# Designing a minibinder for a DUF433 protein

The target is a DUF433 domain-containing protein from Bacteroidota.

Target sequence: MNNWKNYIVSNEDVLSGKPAIAGTRISVEHIIDLLAQGWNEQQILENYPRLKQEHLTAVFSYIQECMQDGLLYDLVK

Starting binder: SYELTPEQKEVNKKFLELREKIKKAKSEEEMDKLLTDFGKENGLSVTITPKEITITMNGTTVTYPKSRDKARSSYIKYFAVALQLLFRLNQ

Modelled complex:
């Protein structure tokens, strides 16, 4: 597991403060939407060449922390 | 490796069927039943209260709150995330 804090950024001036993968315009919410469409990690990596496995590891680490802290609904408004 | 096992791939295919059923659900109670039925069909324990959903796969448990609006899309998104997280935790 990587430290998601190096990979997930939140900035009010970018995507209205939504958490996003650093160096991209891809939000954690967008990744969640893909999962909701039935995509797995391999499909995401194949269709988003800028994303690497460490980015998705960070996304899932971030989501897991949100679930533990009761903050999941803040990700998916 | 985060490649899904054959069993996990089969559960993922069943999730696509669940997703289509949830899109047609008429009530929160129907959506809850669809999730618990999915669990029974796929060897998952799905326990639902008015406020939370708990999923156990092979002894690993994930709990998350229901969304405030209890929309069909939120049911799908939250469950999809929880399912994929459980797959990773079971690798």
């Amino acid at each position: 597991m990587n430290n998601w804090k190096n990979y997930i950024v939140s900035n009010e001036d970018v995507l209205s403060g939504k958490p996003a993968i650093a160096g991209t315009r891809i939000s954690v919410e967008h990744i969640i939407d893909l999962l909701a469409q039935g995509w797995n990690e391999q499909q995401i990596l194949e269709n988003y060449p800028r994303l690497k496995q460490e980015h998705l590891t960070a996304v899932f680490s971030y989501i897991q922390e949100c679930m533990q802290d009761g903050l999941l609904y803040d990700l998916v408004k | 490796s985060y490649e899904l096992t054959p069993e996990q791939k089969e559960v993922n295919k069943k999730f696509l069927e669940l997703r289509e059923k949830i899109k047609k659900a008429k009530s929160e109670e129907e959506m809850d039943k669809l999730l618990t039925d999915f669990g029974k069909e796929n060897g998952l324990s799905v326990t639902i209260t008015p406020k939370e959903i708990t999923i156990t796969m092979n002894g690993t448990t994930v709990t998350y709150p229901k969304s405030r609006d209890k929309a069909r899309s939120s049911y799908i998104k939250y469950f999809a995330v929880a399912l994929q997280l459980l797959f990773r935790l079971n690798q």

None of these binders has been made or assayed; all structures and effects on binding are predictions.

## The binder's third strand and third helix

Problem. What follows from lysine in place of Tyr64, on the binder's third strand?

Solution. This is predicted to diminish binding greatly. The tyrosine rests against target Leu72, whereas lysine finds no lasting partner. A charged, flexible chain probably suits this hydrophobic surface poorly. The starting design remains the reference for comparison.

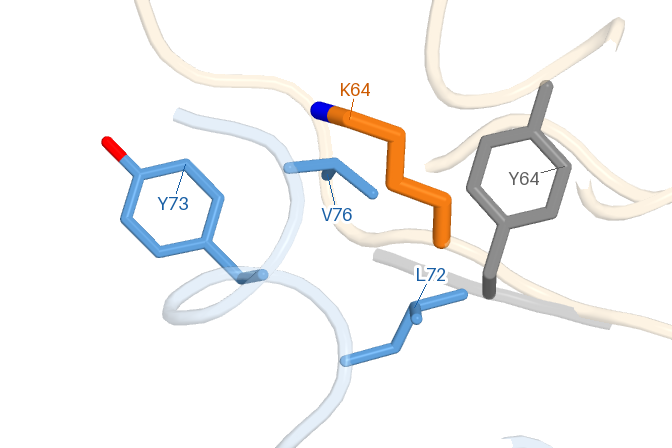
Lysine in place of binder Tyr64 near target Leu72, Tyr73 and Val76, with the old side chain gray, the new orange and target residues blue. Dashes in these pictures mark polar contacts in a single prediction; only those that persist from model to model count as bonds in the text.

Problem. How does methionine in place of Tyr78, on the binder's third helix, fare?

Solution. The calculation favors it, and this variant becomes the reference. Methionine keeps the tyrosine's contacts with target Leu72 and Val76 and adds Tyr73, perhaps because a flexible nonpolar chain fits here better than a rigid ring. Binder Pro65 also settles against target Gln68, Asp69 and Gly70.

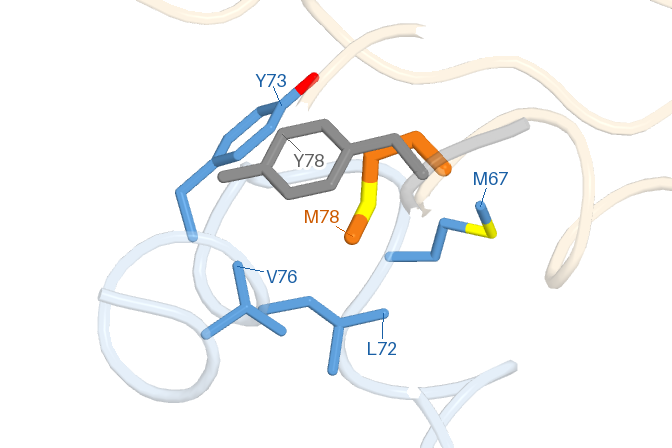
Methionine in place of binder Tyr78, with target Leu72, Tyr73 and Val76.

Problem. Does threonine in place of Ala82, on the same helix, matter?

Solution. It is predicted to be harmless but no help, and is not kept. Alanine lies against target Met67, which threonine only grazes. Binder Val62 picks up Met67, possibly compensating.

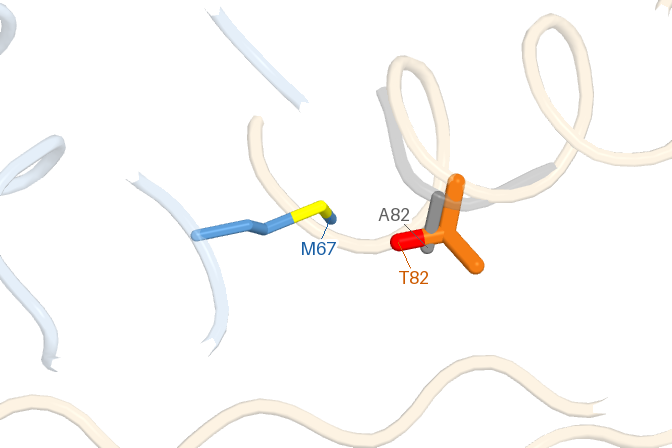
Threonine in place of binder Ala82, beside target Met67.

## The binder's N-terminus, third helix and third strand

Problem. What about proline in place of Tyr2, near the N-terminus, with aspartate in place of Ser74, on the third helix?

Solution. Predicted binding is about unchanged, so the reference stands. Proline retains the tyrosine's contact with target Glu41 and adds Leu45, while aspartate touches target Tyr73 as serine does. Binder Ser1 loses its backbone hydrogen bond to target Gln53, so gains and losses may cancel.

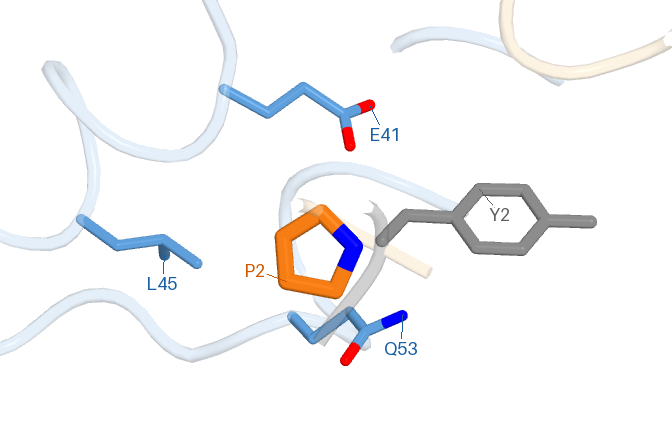
Proline in place of binder Tyr2, with target Glu41, Leu45 and Gln53.

Problem. Late in the third helix, what do glutamine in place of Leu85 and leucine in place of Arg88 do?

Solution. The pair is strongly disfavored by the calculation. Arg88 forms a salt bridge with target Glu41 and a hydrogen bond to Thr57; leucine can make neither, though it touches target Gln53 and Phe60. The polar Gln85 keeps target Phe60 but gives up Gln64. Either edit could be responsible.

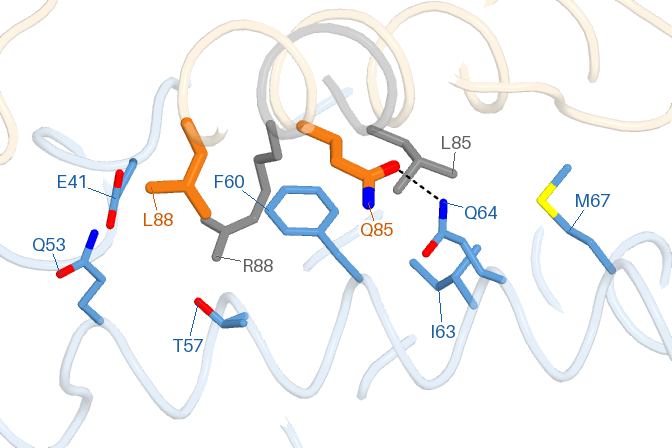
Leucine in place of binder Arg88 and glutamine in place of Leu85, with target Glu41, Thr57, Phe60 and Gln64.

Problem. How does the strand respond to methionine in place of Tyr64?

Solution. The edit is predicted to impair binding. In this reference the tyrosine lies on target Met67; methionine reaches both Met67 and Leu72, but neighboring binder Pro65 leaves target Gln68, Asp69 and Gly70. Hydrophobic contact alone seems insufficient at this position.

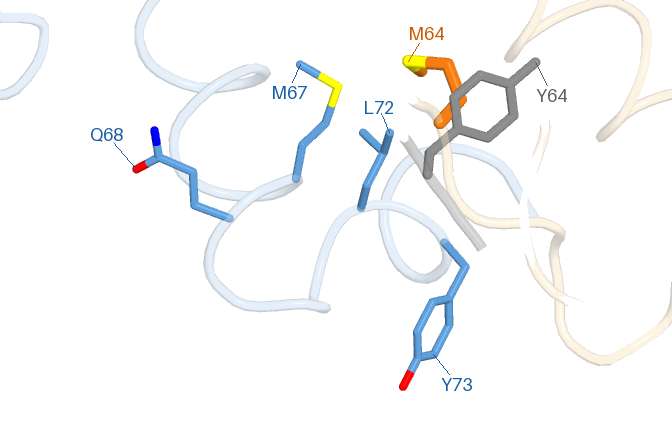
Methionine in place of binder Tyr64, with target Met67, Gln68 and Leu72.

Problem. What of phenylalanine in place of Tyr64, together with alanine in place of Ser1?

Solution. The calculation disfavors this variant. The ring still meets target Met67, but binder Pro65 again loses those contacts, and position 1 loses its backbone hydrogen bond to target Gln53. The tyrosine hydroxyl may matter, though the second edit prevents a firm conclusion.

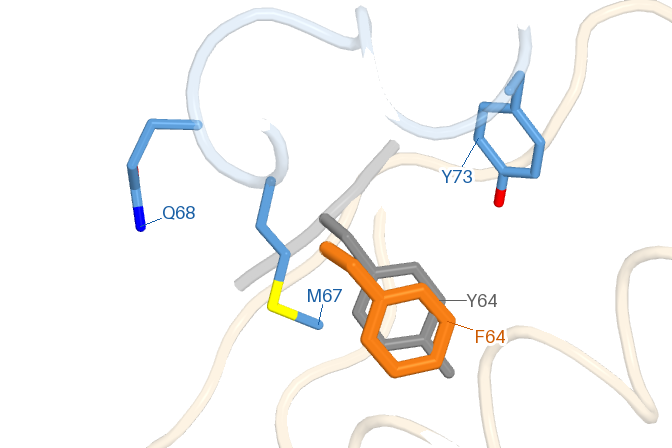
Phenylalanine in place of binder Tyr64, with target Met67, Gln68 and Tyr73.

## The binder's loops and nearby positions

Problem. What comes of methionine in place of Leu44, in a loop, with arginine in place of Gln84, on the third helix?

Solution. Together they are predicted to boost binding, and both enter the reference. Gln84 sits against target Leu35 and Phe60. The longer arginine keeps Phe60, reaches Asn40 and donates a hydrogen bond to the backbone of target Trp39. Position 44 has no persistent target contact either way, making arginine the likelier cause, though it is not tested alone.

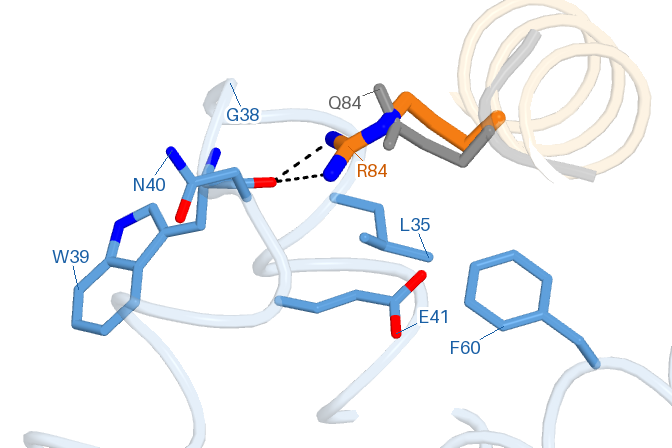
Arginine in place of binder Gln84, with target Leu35, Trp39, Asn40 and Phe60.

Problem. What is the effect of alanine in place of Lys66, in the loop after the third strand?

Solution. It is predicted to be harmful. Both residues merely brush target Tyr73, and binder Met78 exchanges target Met67 for Val76. These contacts offer no clear explanation.

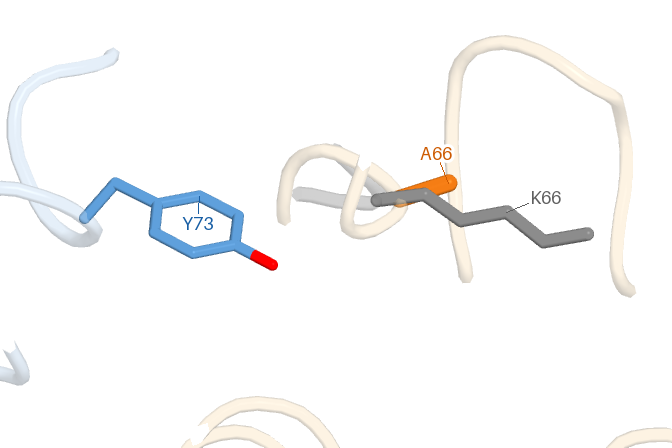
Alanine in place of binder Lys66, near target Tyr73.

Problem. How do alanine in place of Glu3, near the N-terminus, and aspartate in place of Pro65, on the third strand, fare?

Solution. They are predicted to improve binding and are carried into the reference. Alanine drops a faint contact with target Gln42. Aspartate gives up proline's contacts with target Gln68, Asp69 and Tyr73, and only skims Gly70. However, binder Tyr64 gains target Leu72, and binder Arg68 gains target Tyr73 and a salt bridge with Asp74. This rearrangement may explain the benefit, though neither edit can be credited separately.

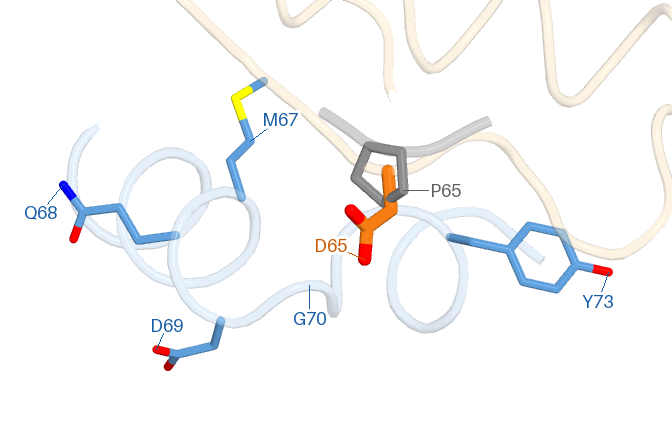
Aspartate in place of binder Pro65, with target Gln68, Asp69, Gly70 and Tyr73.

## Along the binder's third helix

Problem. What happens with isoleucine in place of Ala80 and glutamate in place of Arg88?

Solution. Predicted binding is sharply diminished. Glutamate replaces the salt bridge to target Glu41 with a close pair of negative charges, and isoleucine loses alanine's contact with target Ala36. The binder shifts, pulling its Phe15 and Arg19 off Ala36 too. Repulsion and added bulk could both contribute.

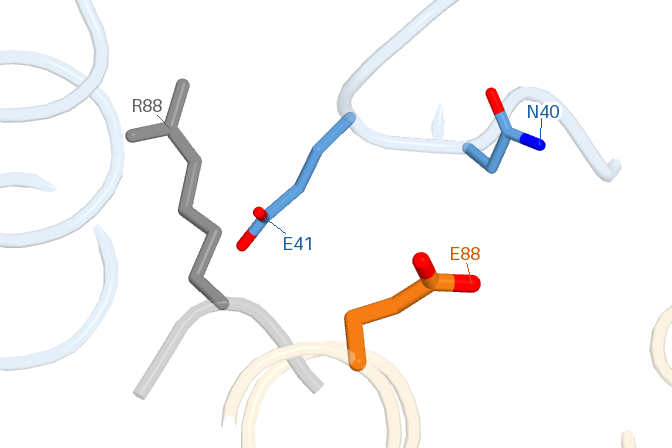
Glutamate in place of binder Arg88 near target Asn40 and Glu41, with the old binder laid onto the new pose.

Problem. What does isoleucine in place of Val81 do?

Solution. It is disfavored by the calculation. Isoleucine keeps valine's contacts with target Ile63 and Leu72 and adds Ile32. The extra methyl group might crowd the site, but the contacts themselves do not account for the result.

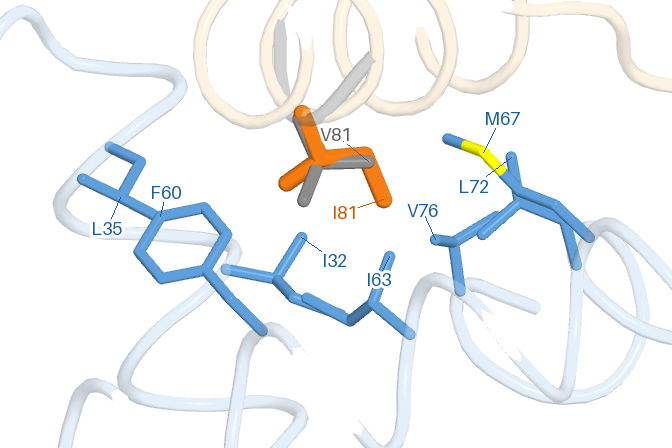
Isoleucine in place of binder Val81, with target Ile32, Ile63 and Leu72.

Problem. What of methionine in place of Leu85, with histidine in place of Ser1 at the N-terminus?

Solution. This variant is predicted to impair binding. Histidine preserves the backbone hydrogen bond to target Gln53, and methionine adds target Ile63 to leucine's Phe60, Gln64 and Met67. Binder Ser74 loses target Tyr73, but the cause of the decline is unclear.

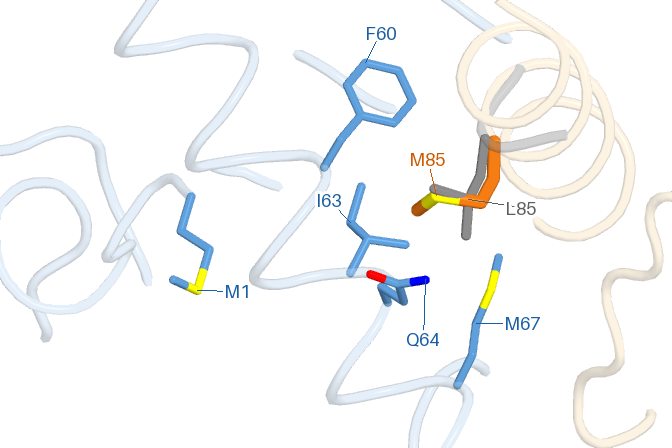
Methionine in place of binder Leu85, with target Phe60, Ile63, Gln64 and Met67.

Problem. How does phenylalanine in place of Leu89 fare alongside aspartate in place of Asn12, on the first helix?

Solution. The pair is predicted to be very harmful. Phenylalanine firms up a marginal contact with target Gln64, but Asn12's hydrogen bond to the backbone of target Gly38 disappears. Aspartate lacks the amide donor of asparagine, a plausible though unisolated cause.

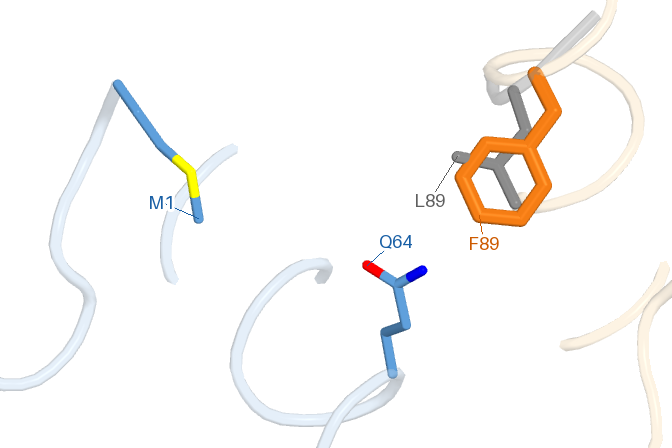
Phenylalanine in place of binder Leu89, with target Met1 and Gln64.

Problem. What results from histidine in place of Arg88, on its own?

Solution. The calculation strongly disfavors it. Histidine still touches target Thr57 and Phe60 and adds Met1, but both the Glu41 salt bridge and the Thr57 hydrogen bond vanish. As the leucine and glutamate variants also suggest, this site appears to need arginine's reach and positive charge.

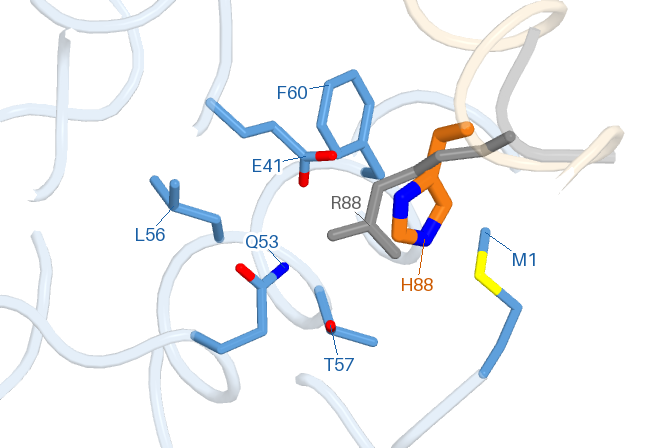
Histidine in place of binder Arg88, with target Glu41, Thr57 and Phe60.

## Along the binder's first helix

Problem. What follows from threonine in place of Asn12, with phenylalanine in place of Ser74 on the third helix?

Solution. Binding is predicted to diminish greatly, and no reliable pose emerges, so new contacts cannot be read. Threonine may be too short for asparagine's hydrogen bond to target Gly38, or phenylalanine too bulky where serine meets target Tyr73.

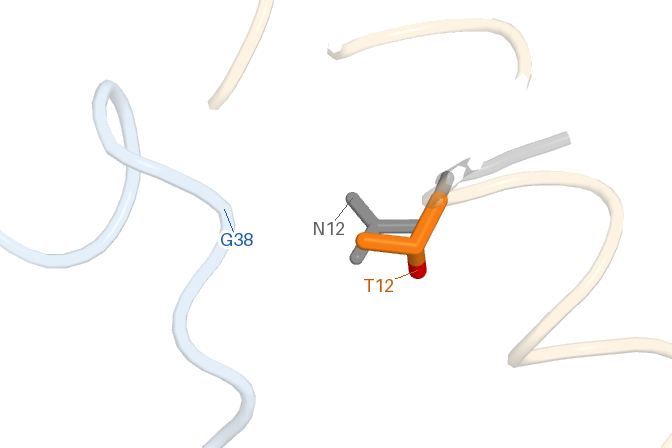
Threonine in place of binder Asn12 near target Gly38, with the variant laid onto the reference's pose.

Problem. How does leucine in place of Phe15 fare?

Solution. It is predicted to impair binding severely. The ring covers target Ala36, while the smaller leucine makes no sustained contact, probably falling short. Farther away, binder Asp69 and Ser74 lose their contacts with target Tyr73.

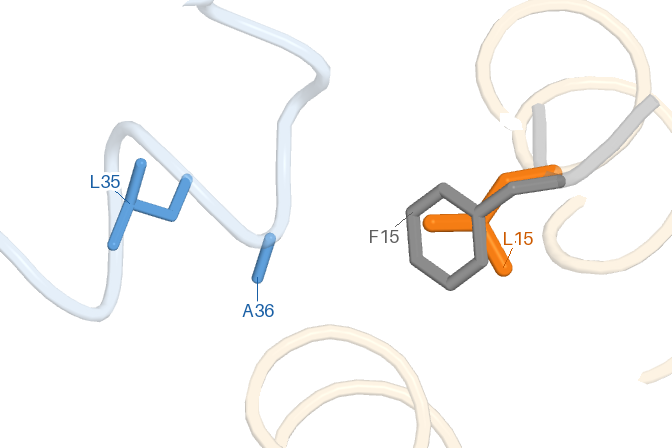
Leucine in place of binder Phe15, with target Leu35 and Ala36.

Problem. What about lysine in place of Leu16, with methionine in place of Arg68 in the loop after the third strand?

Solution. This variant is heavily disfavored by the calculation, and its pose is uncertain. Leu16 only grazes target Gln37 and Gly38. Arg68, although near the positive target Lys77, lies on Tyr73 and pairs with Asp74. Neutral methionine cannot form that salt bridge, but the lysine could also be responsible.

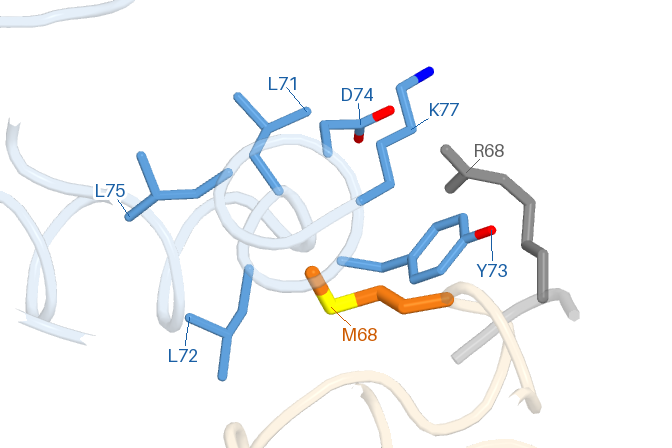
Methionine in place of binder Arg68 near target Tyr73, Asp74 and Lys77, with the variant laid onto the reference's pose.

## What the target wants from a binder

The best design carries alanine in place of Glu3, methionine in place of Leu44, aspartate in place of Pro65, methionine in place of Tyr78 and arginine in place of Gln84. The calculation favors it strongly over the start and models its interface with confidence.

Final binder: SYALTPEQKEVNKKFLELREKIKKAKSEEEMDKLLTDFGKENGMSVTITPKEITITMNGTTVTYDKSRDKARSSYIKMFAVALRLLFRLNQ

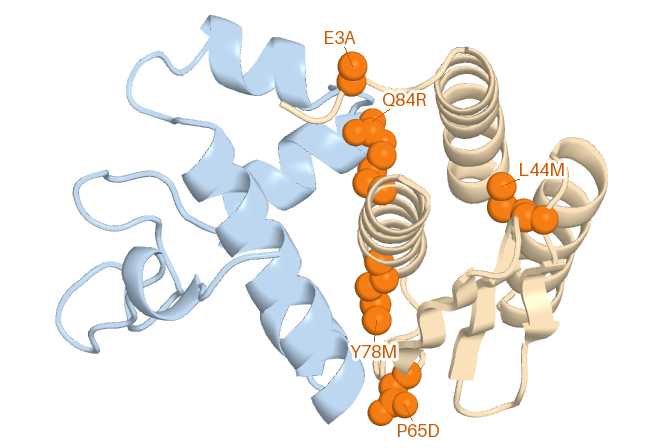
The final complex, with the target pale blue, the binder pale orange and side chains that differ from the start as orange spheres.

The predictions favor a closely fitted hydrophobic center. Binder Met78 covers target Leu72, Tyr73 and Val76; Val81 meets Ile63 and Leu72; and Leu85 lies on Phe60, Gln64 and Met67. Aromatic rings flank it, with binder Tyr64 on target Met67 and Leu72, and binder Phe15 on target Ala36.

Around this center, they favor positive charges and hydrogen-bond donors. The clearest case is binder Arg88, engaging target Glu41 and Thr57. Edits made in pairs also support binder Arg84 at the backbone of target Trp39, binder Asn12 at that of Gly38, and binder Arg68 at target Asp74. Binder Arg19 bonds to the backbone of target Ala36 and Gln37, and binder Lys77 pairs with target Asp33, though neither is varied.

The predictions argue against placing an acid beside target Glu41, removing the binder's polar anchors, replacing its Phe15 or Tyr64 rings, trimming its Lys66 to alanine, or enlarging its Val81 simply to gain contact.